Engineer: The target is exopolyphosphatase / guanosine-5'-triphosphate,3'-diphosphate pyrophosphatase from Bacteroidia: MDHNRIAIIDLGTNTFNLLITEINPNKSYNILLESKYPAKLGQGGIHKSTITPEAMERGIDALKMHLITISEYQVDSIFCFATSAIRSANNGHVFVKRVKEELGLSIRIIQGDEEAQTIFDGVKQVFPLDENHVLIMDIGGGSIEFIIANRYGVAWKRSFEIGVTRLLEQFTPSDPITEDEIKAIQKHLKKELTSLCEAVKKFPVKKLVGSSGSFDTLAAILSKKYYPLLDISKLSTMLLDHERLLRLHSELIASDSDHRKVIPGMEPHRVDSIIPACIIIQYIIEELKIKEVWQCAFSLKEGAILQIISSQL

The starting minibinder is: MRREREYSPYDLDDDDDDDGGVLEFIIRNEGPPEEAEARLRRLLGIDDAEADLEILDASPRFVTARLRFRR

Analyst: All structures and binding changes here are computed predictions, unconfirmed by measurement.

Engineer: The first mutant is D16I+E24M+R28S. In the binder's first strand, Glu24 touches target Leu239 and Trp294, and Arg28 touches target Val126 and Phe298; loop Asp16 has no steady partner. Help, hindrance or neither?

Analyst: A predicted hindrance. Met24 keeps the old contacts and Ile16 grazes target Arg247, but Ser28 disengages and the binder shifts. Losing arginine's reach may contribute.

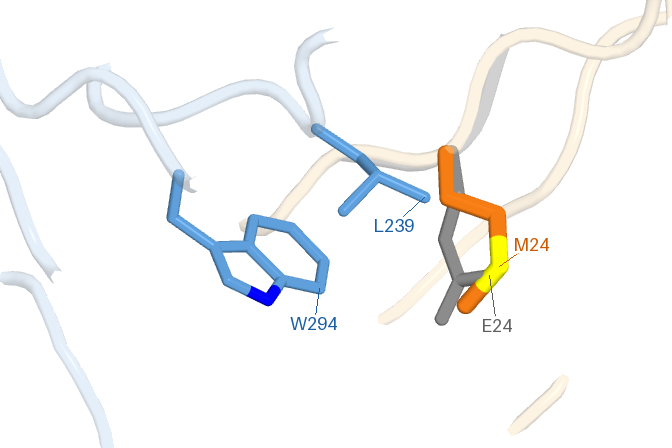
E24M beside target Leu239 and Trp294, with the old side chain gray, the new one orange and target residues blue. Throughout, dashed lines are the polar contacts of just the one model drawn; the description keeps to bonds found in a majority of the models.

Engineer: R28E+I46L+F62W changes Arg28 again, loop Ile46, which brushes target Leu230, and third-strand Phe62, which covers target Gln125 through Pro128. Does it gain or lose affinity against the starting design?

Analyst: It loses a great deal of predicted affinity. Glu28 and Leu46 hold no lasting contacts, and Trp62 misses target Phe127. Charge reversal and the bulkier ring are both suspects.

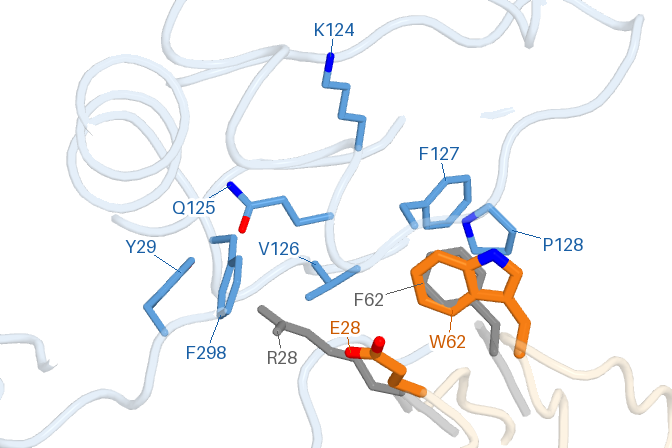
F62W and R28E with target Val126, Phe127, Pro128 and Phe298.

Engineer: Describe the change from L44V+E50Q+F62Y. Besides Phe62, it alters helix Leu44 and loop Glu50, which meet target Leu230 and Leu229 respectively.

Analyst: Predicted affinity falls. All three keep their partners, and Tyr62 takes over binder Arg61's hydrogen bond to the target Lys124 backbone. These contacts don't explain the drop.

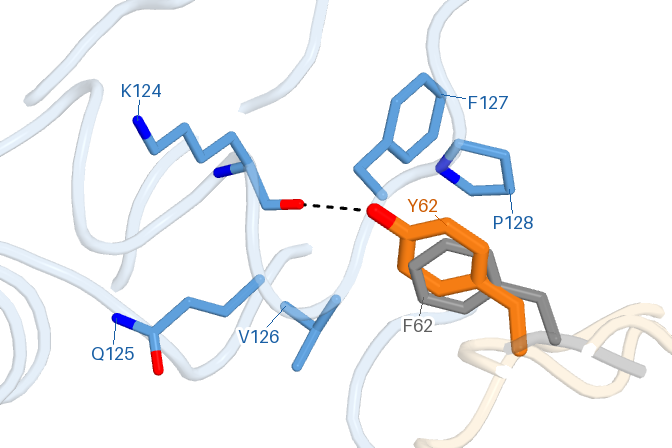
F62Y beside target Lys124 through Pro128.

Engineer: Would binding be better or worse after D15A+E24Q+R61P? Loop Asp15 is free, Glu24 lies against target Leu239 and Trp294, and loop Arg61 bonds to target Lys124.

Analyst: Neither; it is predicted to be similar. Ala15 stays free, Gln24 preserves the contacts, and Pro61 drops the bond, which seems dispensable. Binder Arg28 trades its packing for a hydrogen bond to the target Gln125 backbone.

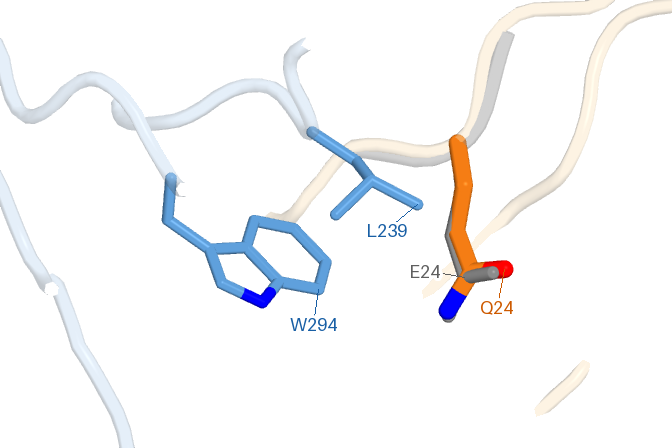
E24Q against target Leu239 and Trp294.

Engineer: Would you expect L23V+F62L to destabilise the complex? First-strand Leu23 rests on target Tyr227 and Met238, and Phe62 on the target patch around Val126.

Analyst: No, the modelled complex is stabilised, making this the best design so far. Val23 keeps both partners, Leu62 sits on target Val126 and Pro128, and binder Ile26 adds backbone pairing with target Ser236. Smaller nonpolar side chains may let the strands settle together, though neither edit is tested alone.

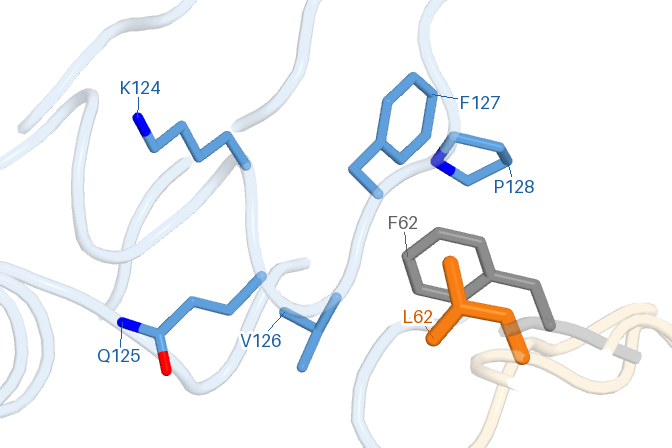
F62L beside target Lys124 through Pro128.

Engineer: Building on that, what is your verdict on Y7W+P9W, at loop positions without lasting target contact?

Analyst: Neither help nor hindrance is predicted. The tryptophans find no steady partner, so their large surfaces probably go unused.

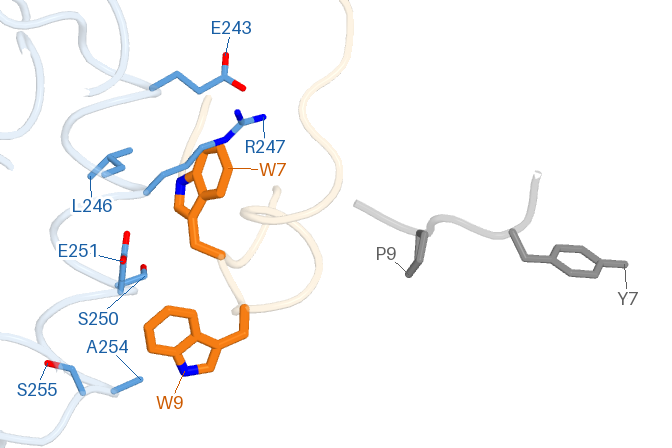
P9W and Y7W with target Arg247 and Glu251, the old binder laid onto the new pose.

Engineer: Does R3E+Y10L, at two more unengaged loop positions, gain or lose affinity?

Analyst: Computed affinity is conserved. Glu3 remains unengaged and Leu10 only skims target Glu251, probably too lightly to matter.

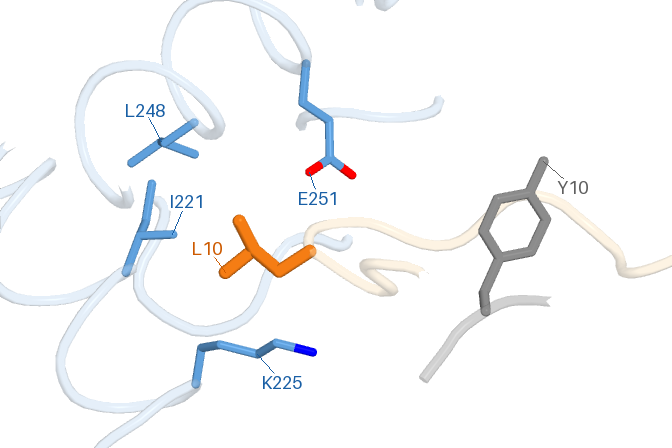
Y10L with target Leu248 and Glu251, the old binder superimposed on the new pose.

Engineer: Describe the effect of G21A+V23P. Loop Gly21 lightly touches target Tyr226, Tyr227 and Arg244, while Val23 meets target Tyr227 and Met238.

Analyst: Predicted affinity holds steady. Ala21 remains peripheral and Pro23 adds target Leu239, while binder Val22 swaps its hydrogen bond to target Tyr227 for packing. Gains and losses may cancel.

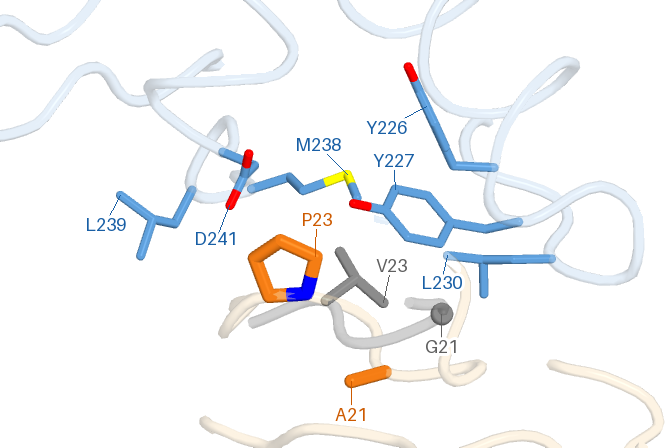
V23P and G21A near target Tyr227, Met238 and Leu239.

Engineer: Is binding better or worse after I46K+E50K? These loop residues lean on target Leu230 and Leu229 respectively.

Analyst: Far worse, by prediction. Lys50 still reaches target Leu229, but Lys46 lets go, and binder Leu44 and Phe69 also lose target Leu230. Positive charges plausibly suit this greasy patch poorly.

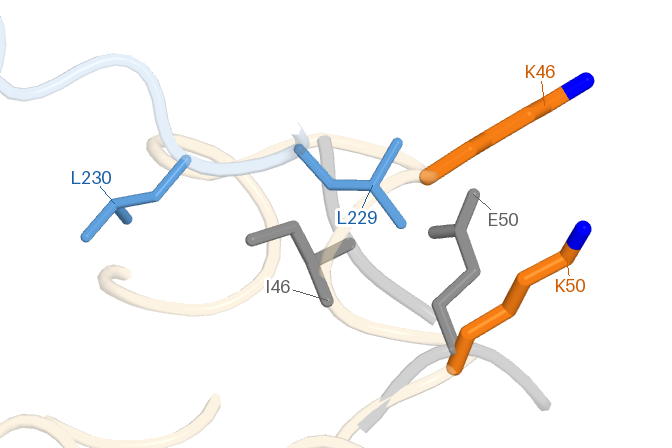
E50K and I46K by target Leu229 and Leu230.

Engineer: Would Y7W+I26T+L43Y destabilise the complex? Tyr7 is free, and helix Leu43 contacts target Lys234. First-strand Ile26 touches target Phe127, Pro128 and Trp294, and pairs with the target backbone at Ser236 and Thr237.

Analyst: No, stabilisation is predicted, and this becomes the best design so far. Thr26 retains the pairing and target Pro128, adding hydrogen bonds to target Thr237 and the Val126 backbone. Tyr43 keeps target Lys234, Trp7 stays free, and binder Arg28 gains target Tyr29. Threonine's hydroxyl may satisfy polar groups that isoleucine cannot, but its effect isn't isolated.

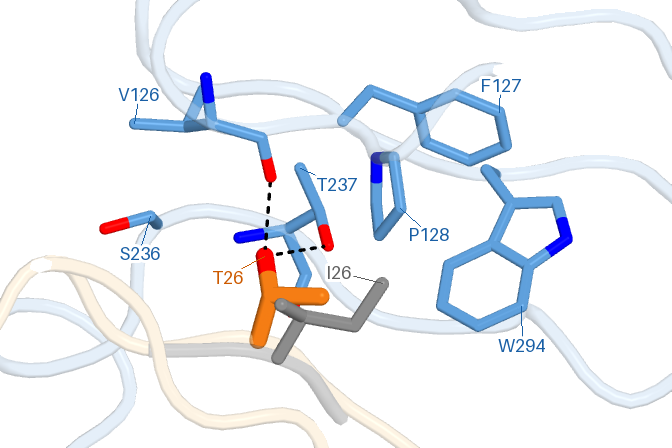
I26T among target Val126, Pro128, Ser236 and Thr237.

Engineer: From there, is P9W+Y10L+I27V a help or a hindrance? Both loop residues lack partners, while first-strand Ile27 touches target Leu235.

Analyst: Neither, in the predictions. Val27 keeps that contact, Trp9 lies against target Glu251 and Ile263, and Leu10 grazes target Lys225 and Val262. Ordering a loose loop may cost what these contacts return.

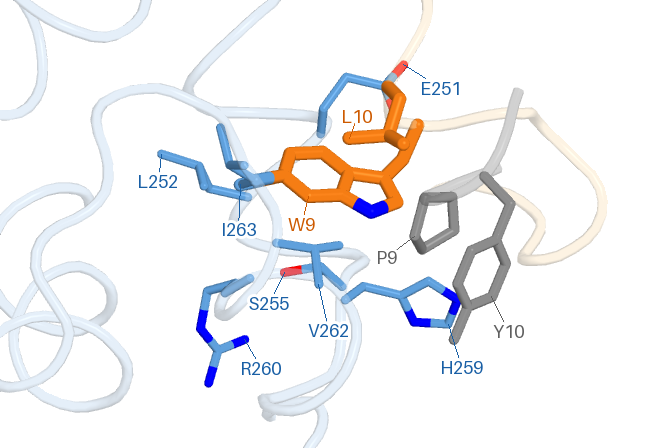
P9W and Y10L near target Glu251, Val262 and Ile263.

Engineer: Does L12M+Y43M+L44A gain or lose affinity? Loop Leu12 is free, and helix residues Tyr43 and Leu44 both press against target Lys234.

Analyst: Predicted affinity drops sharply. Met12 stays free, Met43 retains only a backbone hydrogen bond to target Lys234, and Ala44 makes just glancing contacts. The helix probably loses its nonpolar grip on the lysine's carbon chain.

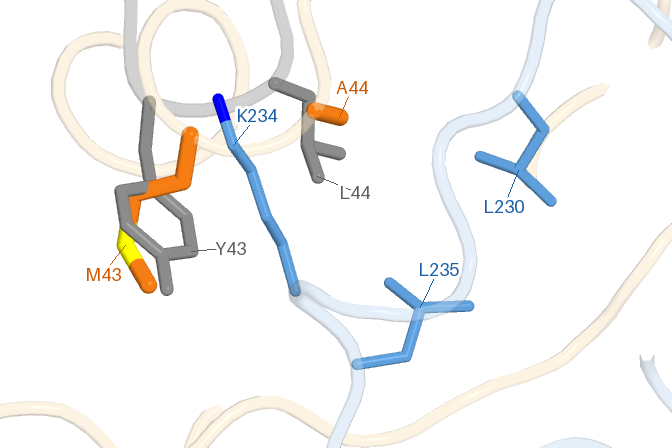
L44A and Y43M beside target Leu230, Lys234 and Leu235.

Engineer: Describe the change from P9W+D11G+T64I. Loop Pro9 and Asp11 are free, and third-strand Thr64 brushes target Pro128.

Analyst: Predicted affinity holds steady. Gly11 stays free, while Ile64 settles on target Pro128 and Trp9 on target Leu248, Glu251 and Ile263, so extra contact alone seems insufficient.

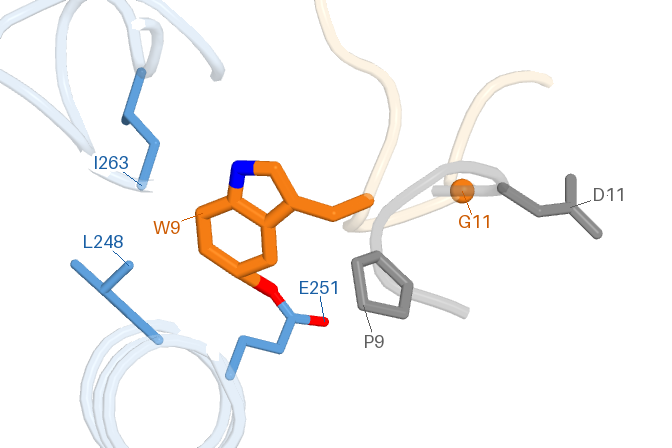
P9W and D11G with target Leu248, Glu251 and Ile263, the old binder overlaid on the new pose.

Engineer: Would binding be better or worse after M1I+L44W, replacing the binder's unengaged first residue and the helix leucine on target Lys234?

Analyst: It is predicted to be worse. Ile1 finds no partner. Trp44 reaches target Leu230, Asp231 and Leu235, but binder Gly20, Arg28 and Tyr43 lose backbone hydrogen bonds. The large ring may nudge the interface out of alignment.

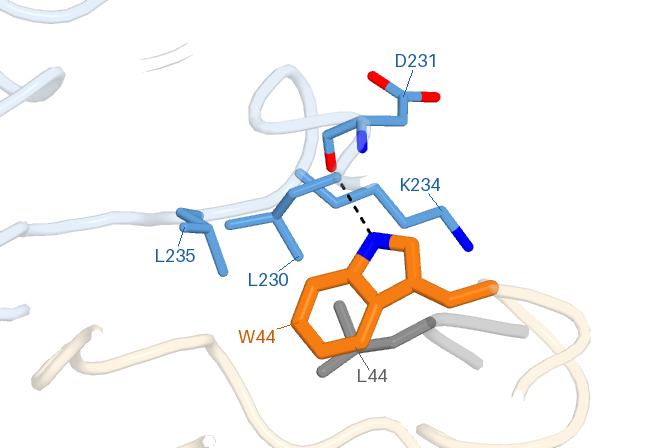
L44W among target Leu230, Asp231, Lys234 and Leu235.

Engineer: Would you expect E24M+Y43Q to destabilise the complex? Glu24 contacts target Leu239 and Trp294, and Tyr43 meets target Lys234.

Analyst: No, stability is expected to stay about the same, although the binder shifts. Met24 preserves the old contacts, and Gln43 keeps only the backbone bond. Tyrosine thus seems dispensable, suggesting that L44A mattered more than Y43M in their shared sharp drop.

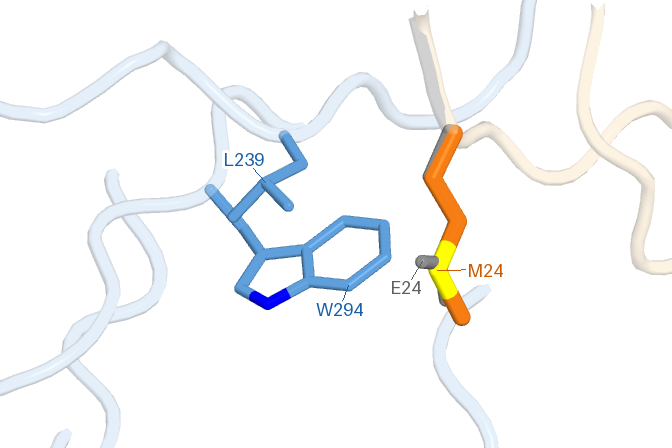
E24M against target Leu239 and Trp294.

Engineer: Which design comes out best overall?

Analyst: The one carrying Y7W+L23V+I26T+L43Y+F62L, which has a confidently modelled interface and is predicted to bind better than the start: MRREREWSPYDLDDDDDDDGGVVEFTIRNEGPPEEAEARLRRYLGIDDAEADLEILDASPRLVTARLRFRR

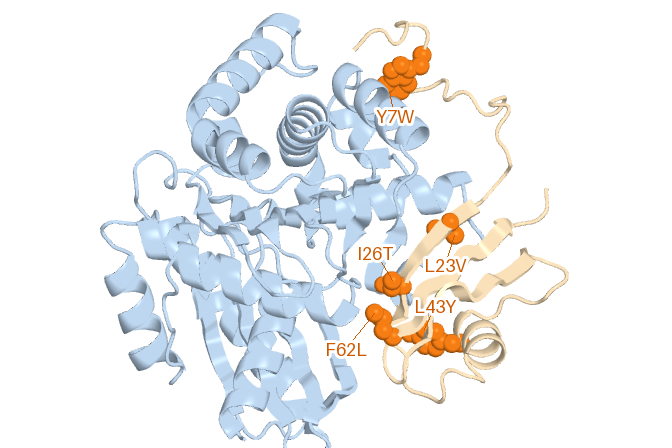
The final complex, with the target pale blue, the binder pale orange and side chains changed from the start as orange spheres.

Engineer: What does this target want from a binder?

Analyst: The predictions favor a strand whose positions 24 and 26 pair with the target backbone at Leu239, Thr237 and Ser236, with threonine at 26 adding hydrogen bonds. They favor compact nonpolar residues at 23, against target Tyr227 and Met238, and at 62, against target Val126 and Pro128. They also favor keeping binder Arg28 by target Tyr29, Val126 and Phe298, binder Leu44 on target Lys234, and binder Ile46 on target Leu230.

The side chains at binder positions 24 and 43 tolerate some variety, and extra nonpolar contacts from the opening loop bring no clear predicted gain. Although every edit is judged in combination, the predictions argue against serine or glutamate at 28, larger aromatics at 62, shrinking or enlarging 44, and lysines facing target Leu229 and Leu230.